Editing a nanobody against an excisionase-family DNA binding domain

A tyrosine on one of the target's helices sat at the centre of the modelled binding site, surrounded by side chains from all three CDRs of a nanobody. The target was an excisionase-family DNA binding domain from Roseovarius. All structures and binding changes described here came from computer predictions, with no laboratory measurement.

Target sequence: MMNSKRKKVFFSIKEVADTLGVNERTVRRWITVGDLSGHRVGRQWRISLQDIEAFLSERYSRAHATSAKVLFWNV

Starting nanobody: EVQLLESGGGLVQPGGSLRLSCAASGRTFSILIMAWFRQAPGKERELVSEILLFGSTKYADSVKGRFTISRDNSKNTLYLQMNSLKPEDTAVYYCNAFRFTDDGGDDYWGQGTLVTVSS

Numbering runs sequentially along each chain and follows no antibody scheme. Edits were always to the nanobody. Each design was built on and compared with the best one so far, called the template.

1. D102T/D107G was predicted to be damaging. In CDR3, D102 had hydrogen-bonded to the target's T26 and N23 backbone, and D107 to its H64. Threonine packed against T26 without keeping those bonds, glycine made no steady contact, and the nanobody shifted. Either loss could have been responsible.

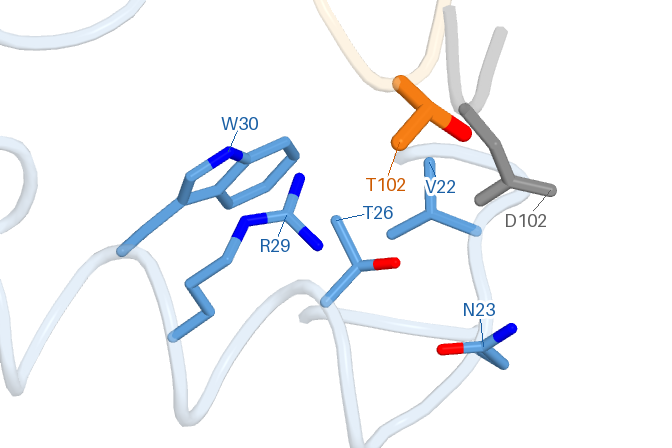
D102T near target V22, N23, T26, R29 and W30, with the old side chain gray, the new one orange and target residues blue. Each close-up shows one of several predicted models, with close polar atoms joined by dashes; a bond that most other predictions lack is treated as absent in the text.

2. N96V/D102G was predicted to be severely damaging. N96 in CDR3 had hydrogen-bonded to the central tyrosine, target Y60. Neither valine nor glycine has a side chain that can hydrogen-bond, but without a reliable model of the complex that explanation remained an inference.

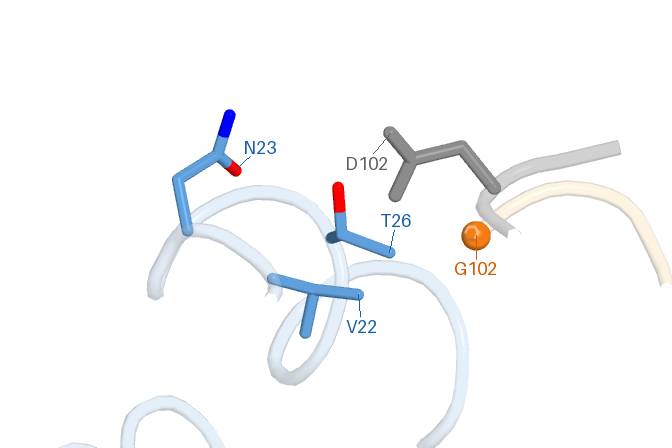
D102G with target V22, N23 and T26.

3. L52P/F54Y, in CDR2, was also predicted to be severely damaging, and gave no trustworthy binding geometry. L52 had rested on target E53, L56 and S57, and F54 in a largely hydrophobic patch of F11, T19, L49 and I52. Proline may have distorted the loop, or the tyrosine hydroxyl may have suited the patch poorly.

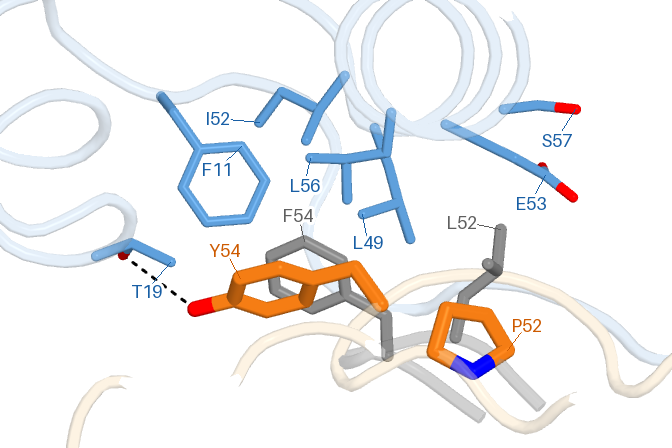
L52P/F54Y with target F11, T19, L49, I52, E53, L56 and S57.

4. E50Y was predicted to be advantageous and became the template. Like the glutamate, this CDR2 tyrosine hydrogen-bonded to target S57 and touched Y60, but it also reached W73. The extra aromatic packing may have helped, as may removing a negative charge from the interface.

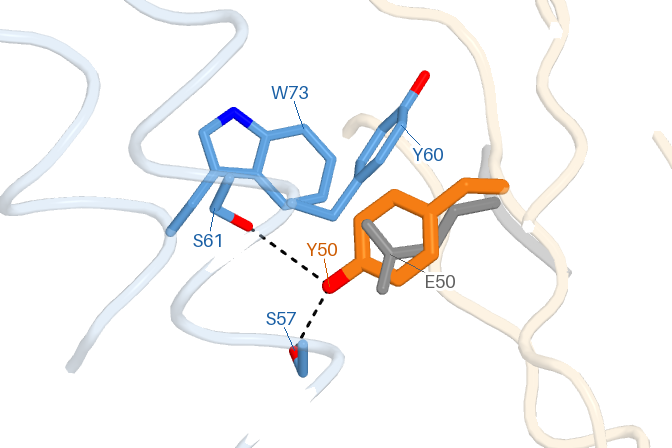
E50Y with target S57, Y60, S61 and W73.

5. The prediction for D107Y was that it was damaging. Aspartate had both packed against and hydrogen-bonded to target H64, whereas tyrosine lay against S67 instead. A short carboxylate probably suited the histidine better than a bulky ring did.

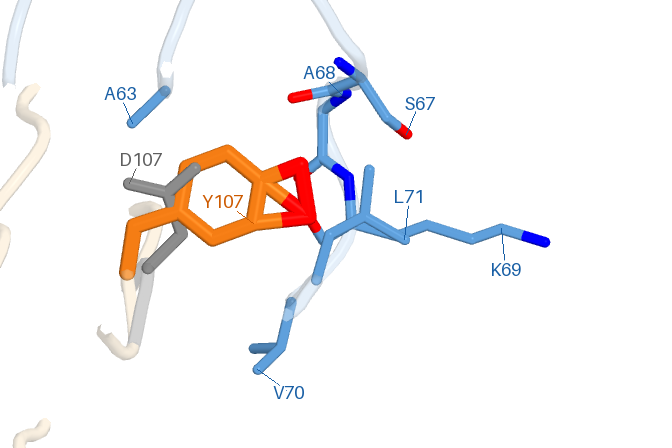
D107Y with target A63, S67, A68, K69, V70 and L71, the old binder laid onto the new pose.

6. F54W/D107G was predicted to be damaging. Tryptophan still touched target F11 and T19, but traded L49 for I52 and L56. Glycine again gave up the bond to H64, so the larger ring could not be judged separately.

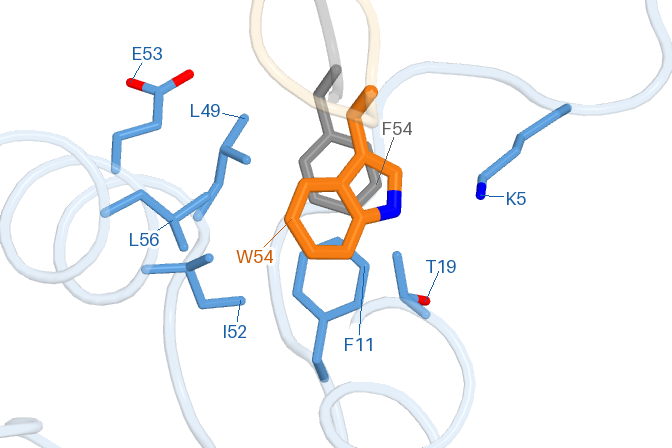
F54W with target K5, F11, T19, L49, I52, E53 and L56.

7. I33W, in CDR1, was predicted to be tolerated, with no clear change, and the template stayed. Tryptophan kept the isoleucine's contact with target Y60 and added L56. The nanobody moved, however, and its A35 and Y50 came off Y60, so gains and losses may have cancelled.

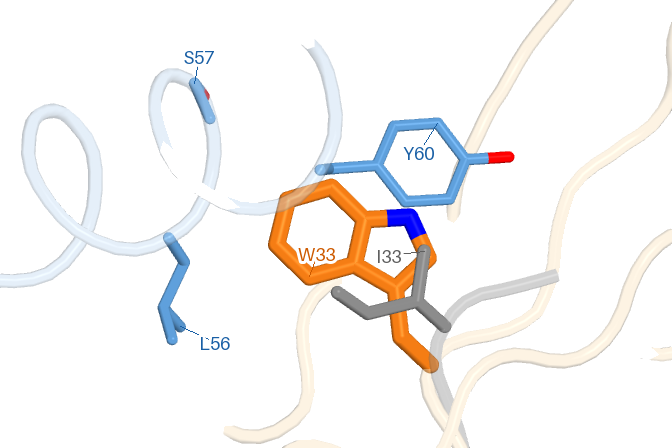
I33W with target L56, S57 and Y60.

8. For L53D/F54L, the predicted effect was damaging. L53 had touched target T19, while aspartate found no stable partner. Leucine at 54 retained L49 but lost F11 and T19, and the binding position changed. Both edits removed nonpolar surface, which this patch probably needed.

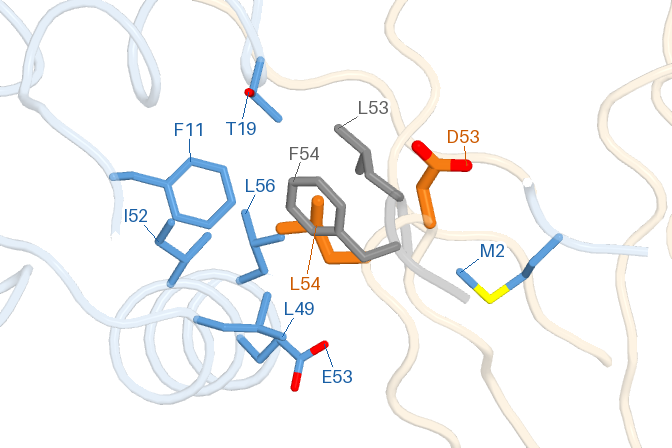
L53D/F54L with target M2, F11, T19, L49, I52, E53 and L56.

9. L52F/K58R was predicted to be damaging. Phenylalanine added target S57 to the leucine's contacts with E53 and L56, but arginine lost the CDR2 lysine's packing and hydrogen bond with W73. The nanobody also shifted, drawing its F100 away from target W30. Either edit could have contributed.

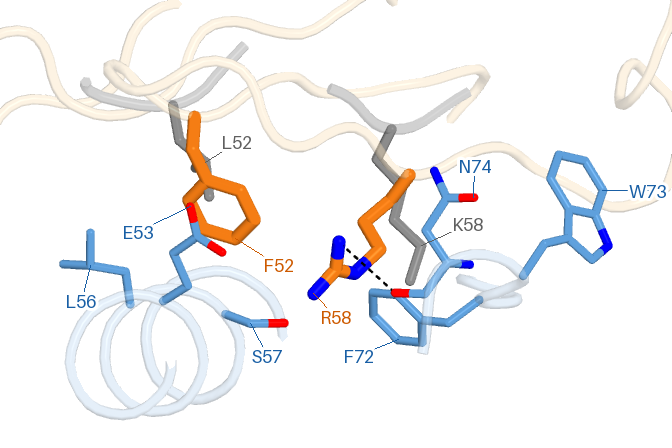
L52F/K58R with target E53, L56, S57, F72, W73 and N74.

10. On its own, F54R was predicted to be severely damaging, and the complex could not be modelled with confidence. Phenylalanine had packed against target F11, T19 and L49. Burying a charged side chain on such a nonpolar surface would be expected to carry a high cost.

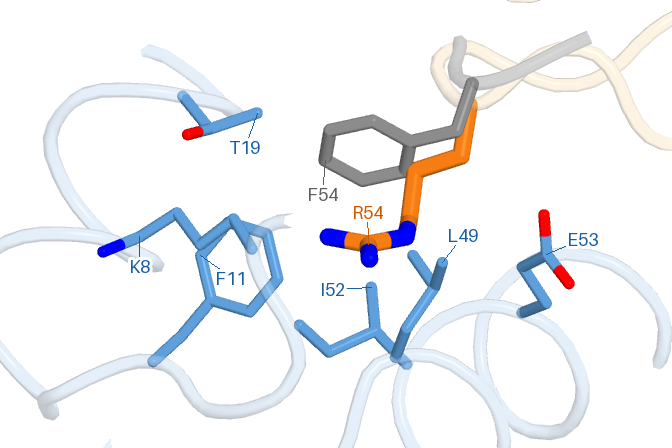
F54R with target K8, F11, T19, L49, I52 and E53, the variant laid onto the earlier design's pose.

11. N96Y/F98G was likewise predicted to be severely damaging. Tyrosine only grazed target Y60 and W73, losing the asparagine's hydrogen bond, and glycine removed a CDR3 ring that had covered Y60 and H64. The nanobody moved and its D107 lost the bond to H64, suggesting that these neighbouring contacts supported one another.

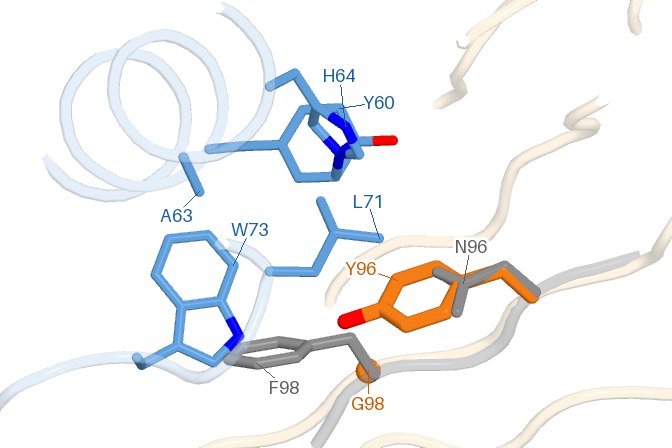
N96Y/F98G with target Y60, A63, H64, L71 and W73.

12. F54R/D107E was predicted to be severely damaging, with no dependable structure to inspect. F54R alone had already done as much, so this design could not show whether glutamate could replace aspartate beside target H64.

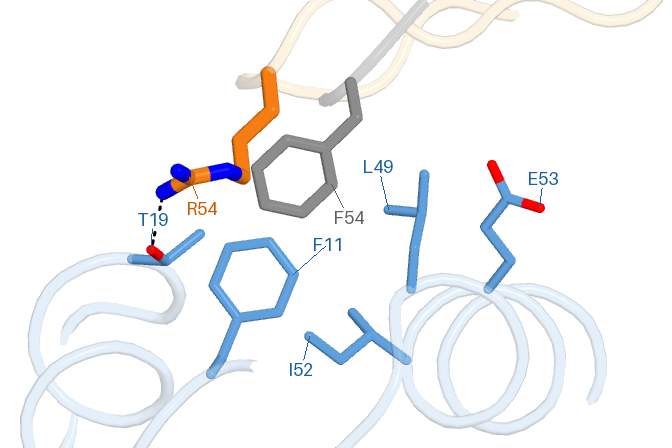
F54R with target F11, T19, L49, I52 and E53.

13. L52Y was predicted to be damaging. Tyrosine kept the leucine's packing on target E53 and L56 and even added a hydrogen bond to the E53 backbone. Yet the nanobody shifted, and its D102 lost bonds to target N23 and T26. As with phenylalanine in design 9, a ring here seemed to displace contacts elsewhere.

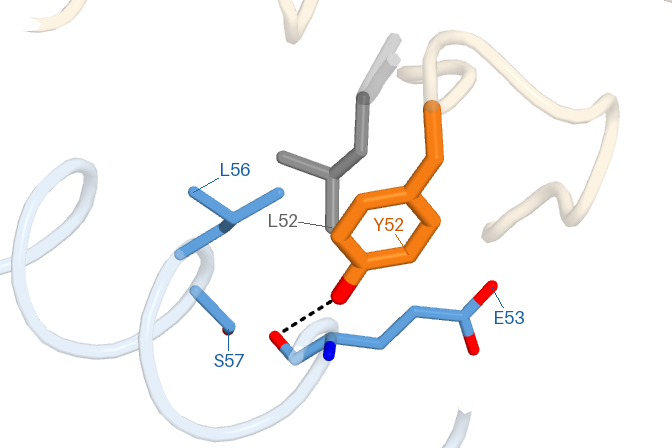
L52Y with target E53, L56 and S57.

14. I31P/N96G was predicted to be damaging. I31 in CDR1 had only brushed target T19 and L20, while N96 had hydrogen-bonded to Y60. Neither replacement held a contact, and the binding position moved. The lost bond was a plausible cause, though proline may also have altered the loop.

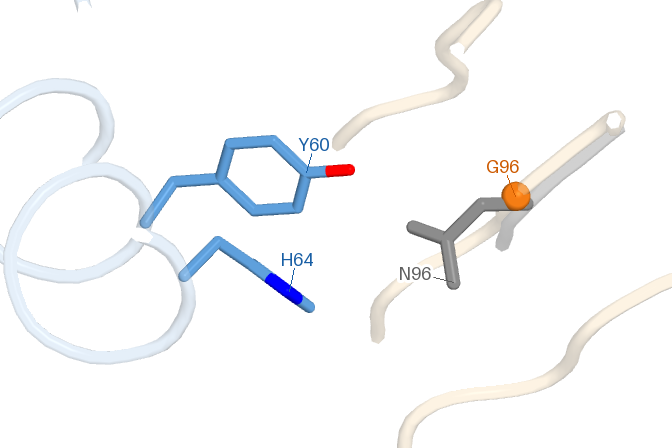
N96G with target Y60 and H64.

15. Y50R/L53M was predicted to be advantageous, giving a new template. Arginine still packed on target Y60 but gave up S57 and W73, so the tyrosine's contacts there were evidently dispensable. Methionine left T19 for L20 and L56. Its flexible nonpolar chain may have fitted those leucines well, but neither edit was tested alone.

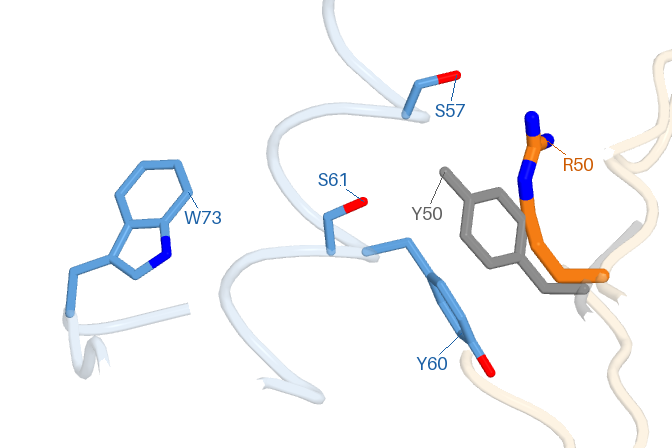
Y50R with target S57, Y60, S61 and W73.

16. F100Y, in CDR3, was predicted to be severely damaging. Both rings packed against target W30, F55, L56 and R59, so the contacts did not explain the drop. One possibility was that the added hydroxyl was buried without a partner.

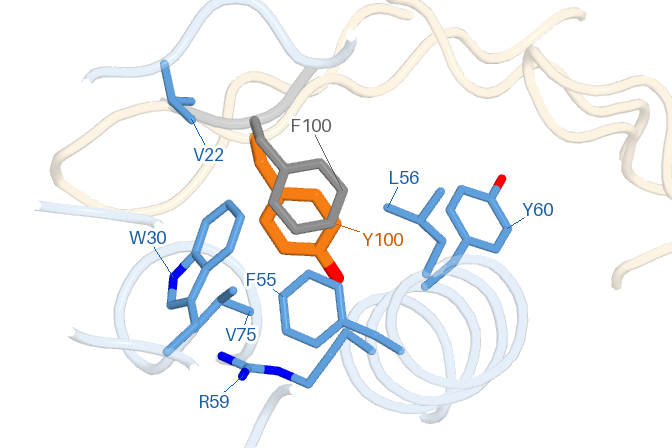
F100Y with target V22, W30, F55, L56, R59, Y60 and V75.

17. The pair T101W/D107Q was predicted to be severely damaging. Threonine had scarcely reached target V22, and tryptophan did little more at W30. Glutamine stayed against H64 without the aspartate's hydrogen bond. The nanobody's N96 and D102 also lost bonds to target Y60 and the N23 backbone, suggesting a wider disturbance of CDR3.

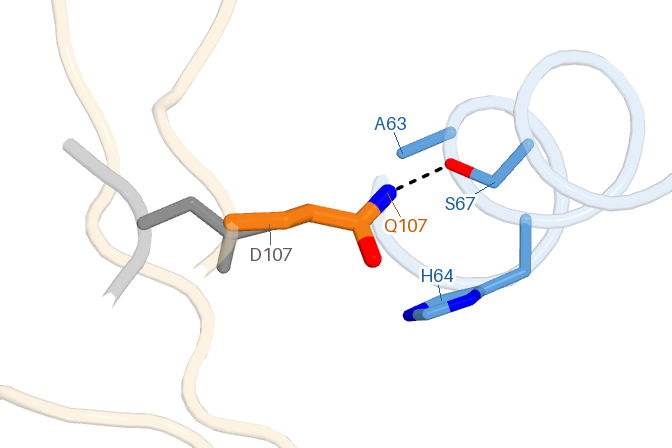
D107Q with target A63, H64 and S67.

18. I31Q/D102N was predicted to be advantageous and became the template. Glutamine kept the isoleucine's packing on target L20 and added a hydrogen bond to the D18 backbone. Asparagine preserved the bonds to T26, R29 and the N23 backbone, lost one to the N23 side chain, and packed on V22. Either amide, or both, could have supplied the gain.

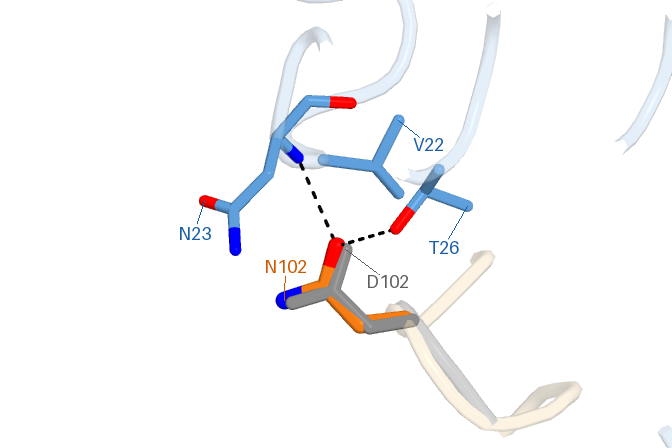
D102N with target V22, N23 and T26.

19. M53W was predicted to be severely damaging. Tryptophan kept target L20 and L56 and spread onto F11, T19 and I52, exactly the residues that the nanobody's F54 lost. The larger ring appeared to compete with its neighbour for the same patch.

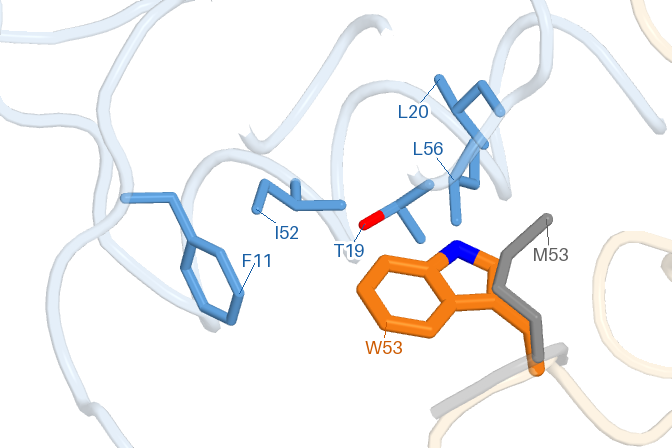
M53W with target F11, T19, L20, I52 and L56.

The best overall was design 18, which carried I31Q/E50R/L53M/D102N and was predicted to bind far better than the starting nanobody.

Final nanobody: EVQLLESGGGLVQPGGSLRLSCAASGRTFSQLIMAWFRQAPGKERELVSRILMFGSTKYADSVKGRFTISRDNSKNTLYLQMNSLKPEDTAVYYCNAFRFTNDGGDDYWGQGTLVTVSS

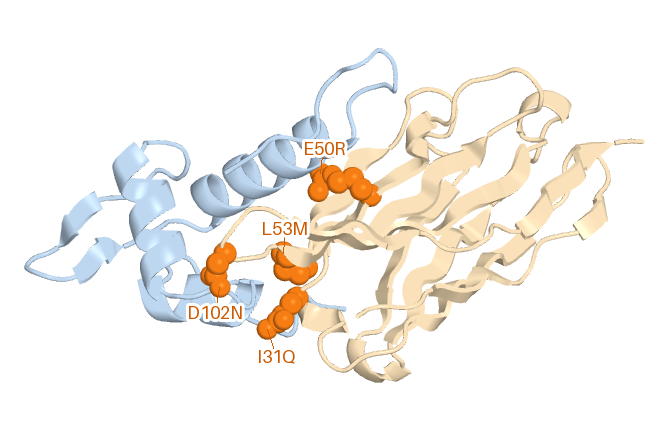
The final complex, with the target pale blue, the nanobody pale orange and side chains that differ from the start as orange spheres.

For this target, the predictions favored nonpolar packing at two places: nanobody F54 against target F11, T19, L49 and I52, and nanobody F100 against target W30, F55, L56 and R59. They disfavored arginine at 54 and tyrosine at 100. Beside F54, they preferred leucine at 52 and methionine or leucine at 53, as rings at those positions seemed to displace other contacts.

Around target Y60 and H64, the favored designs kept the nanobody's F98 ring and the short hydrogen-bonding side chains of N96 and D107, although only 107 was edited alone. Tyrosine or arginine at 50 featured in better designs than the original glutamate, and 33 accepted tryptophan without benefit. At the edges, the predictions favored glutamine at 31 by the target's D18 backbone together with asparagine at 102 by its N23 and T26. Added bulk was best avoided wherever it cost an existing hydrogen bond or crowded a well-placed neighbour.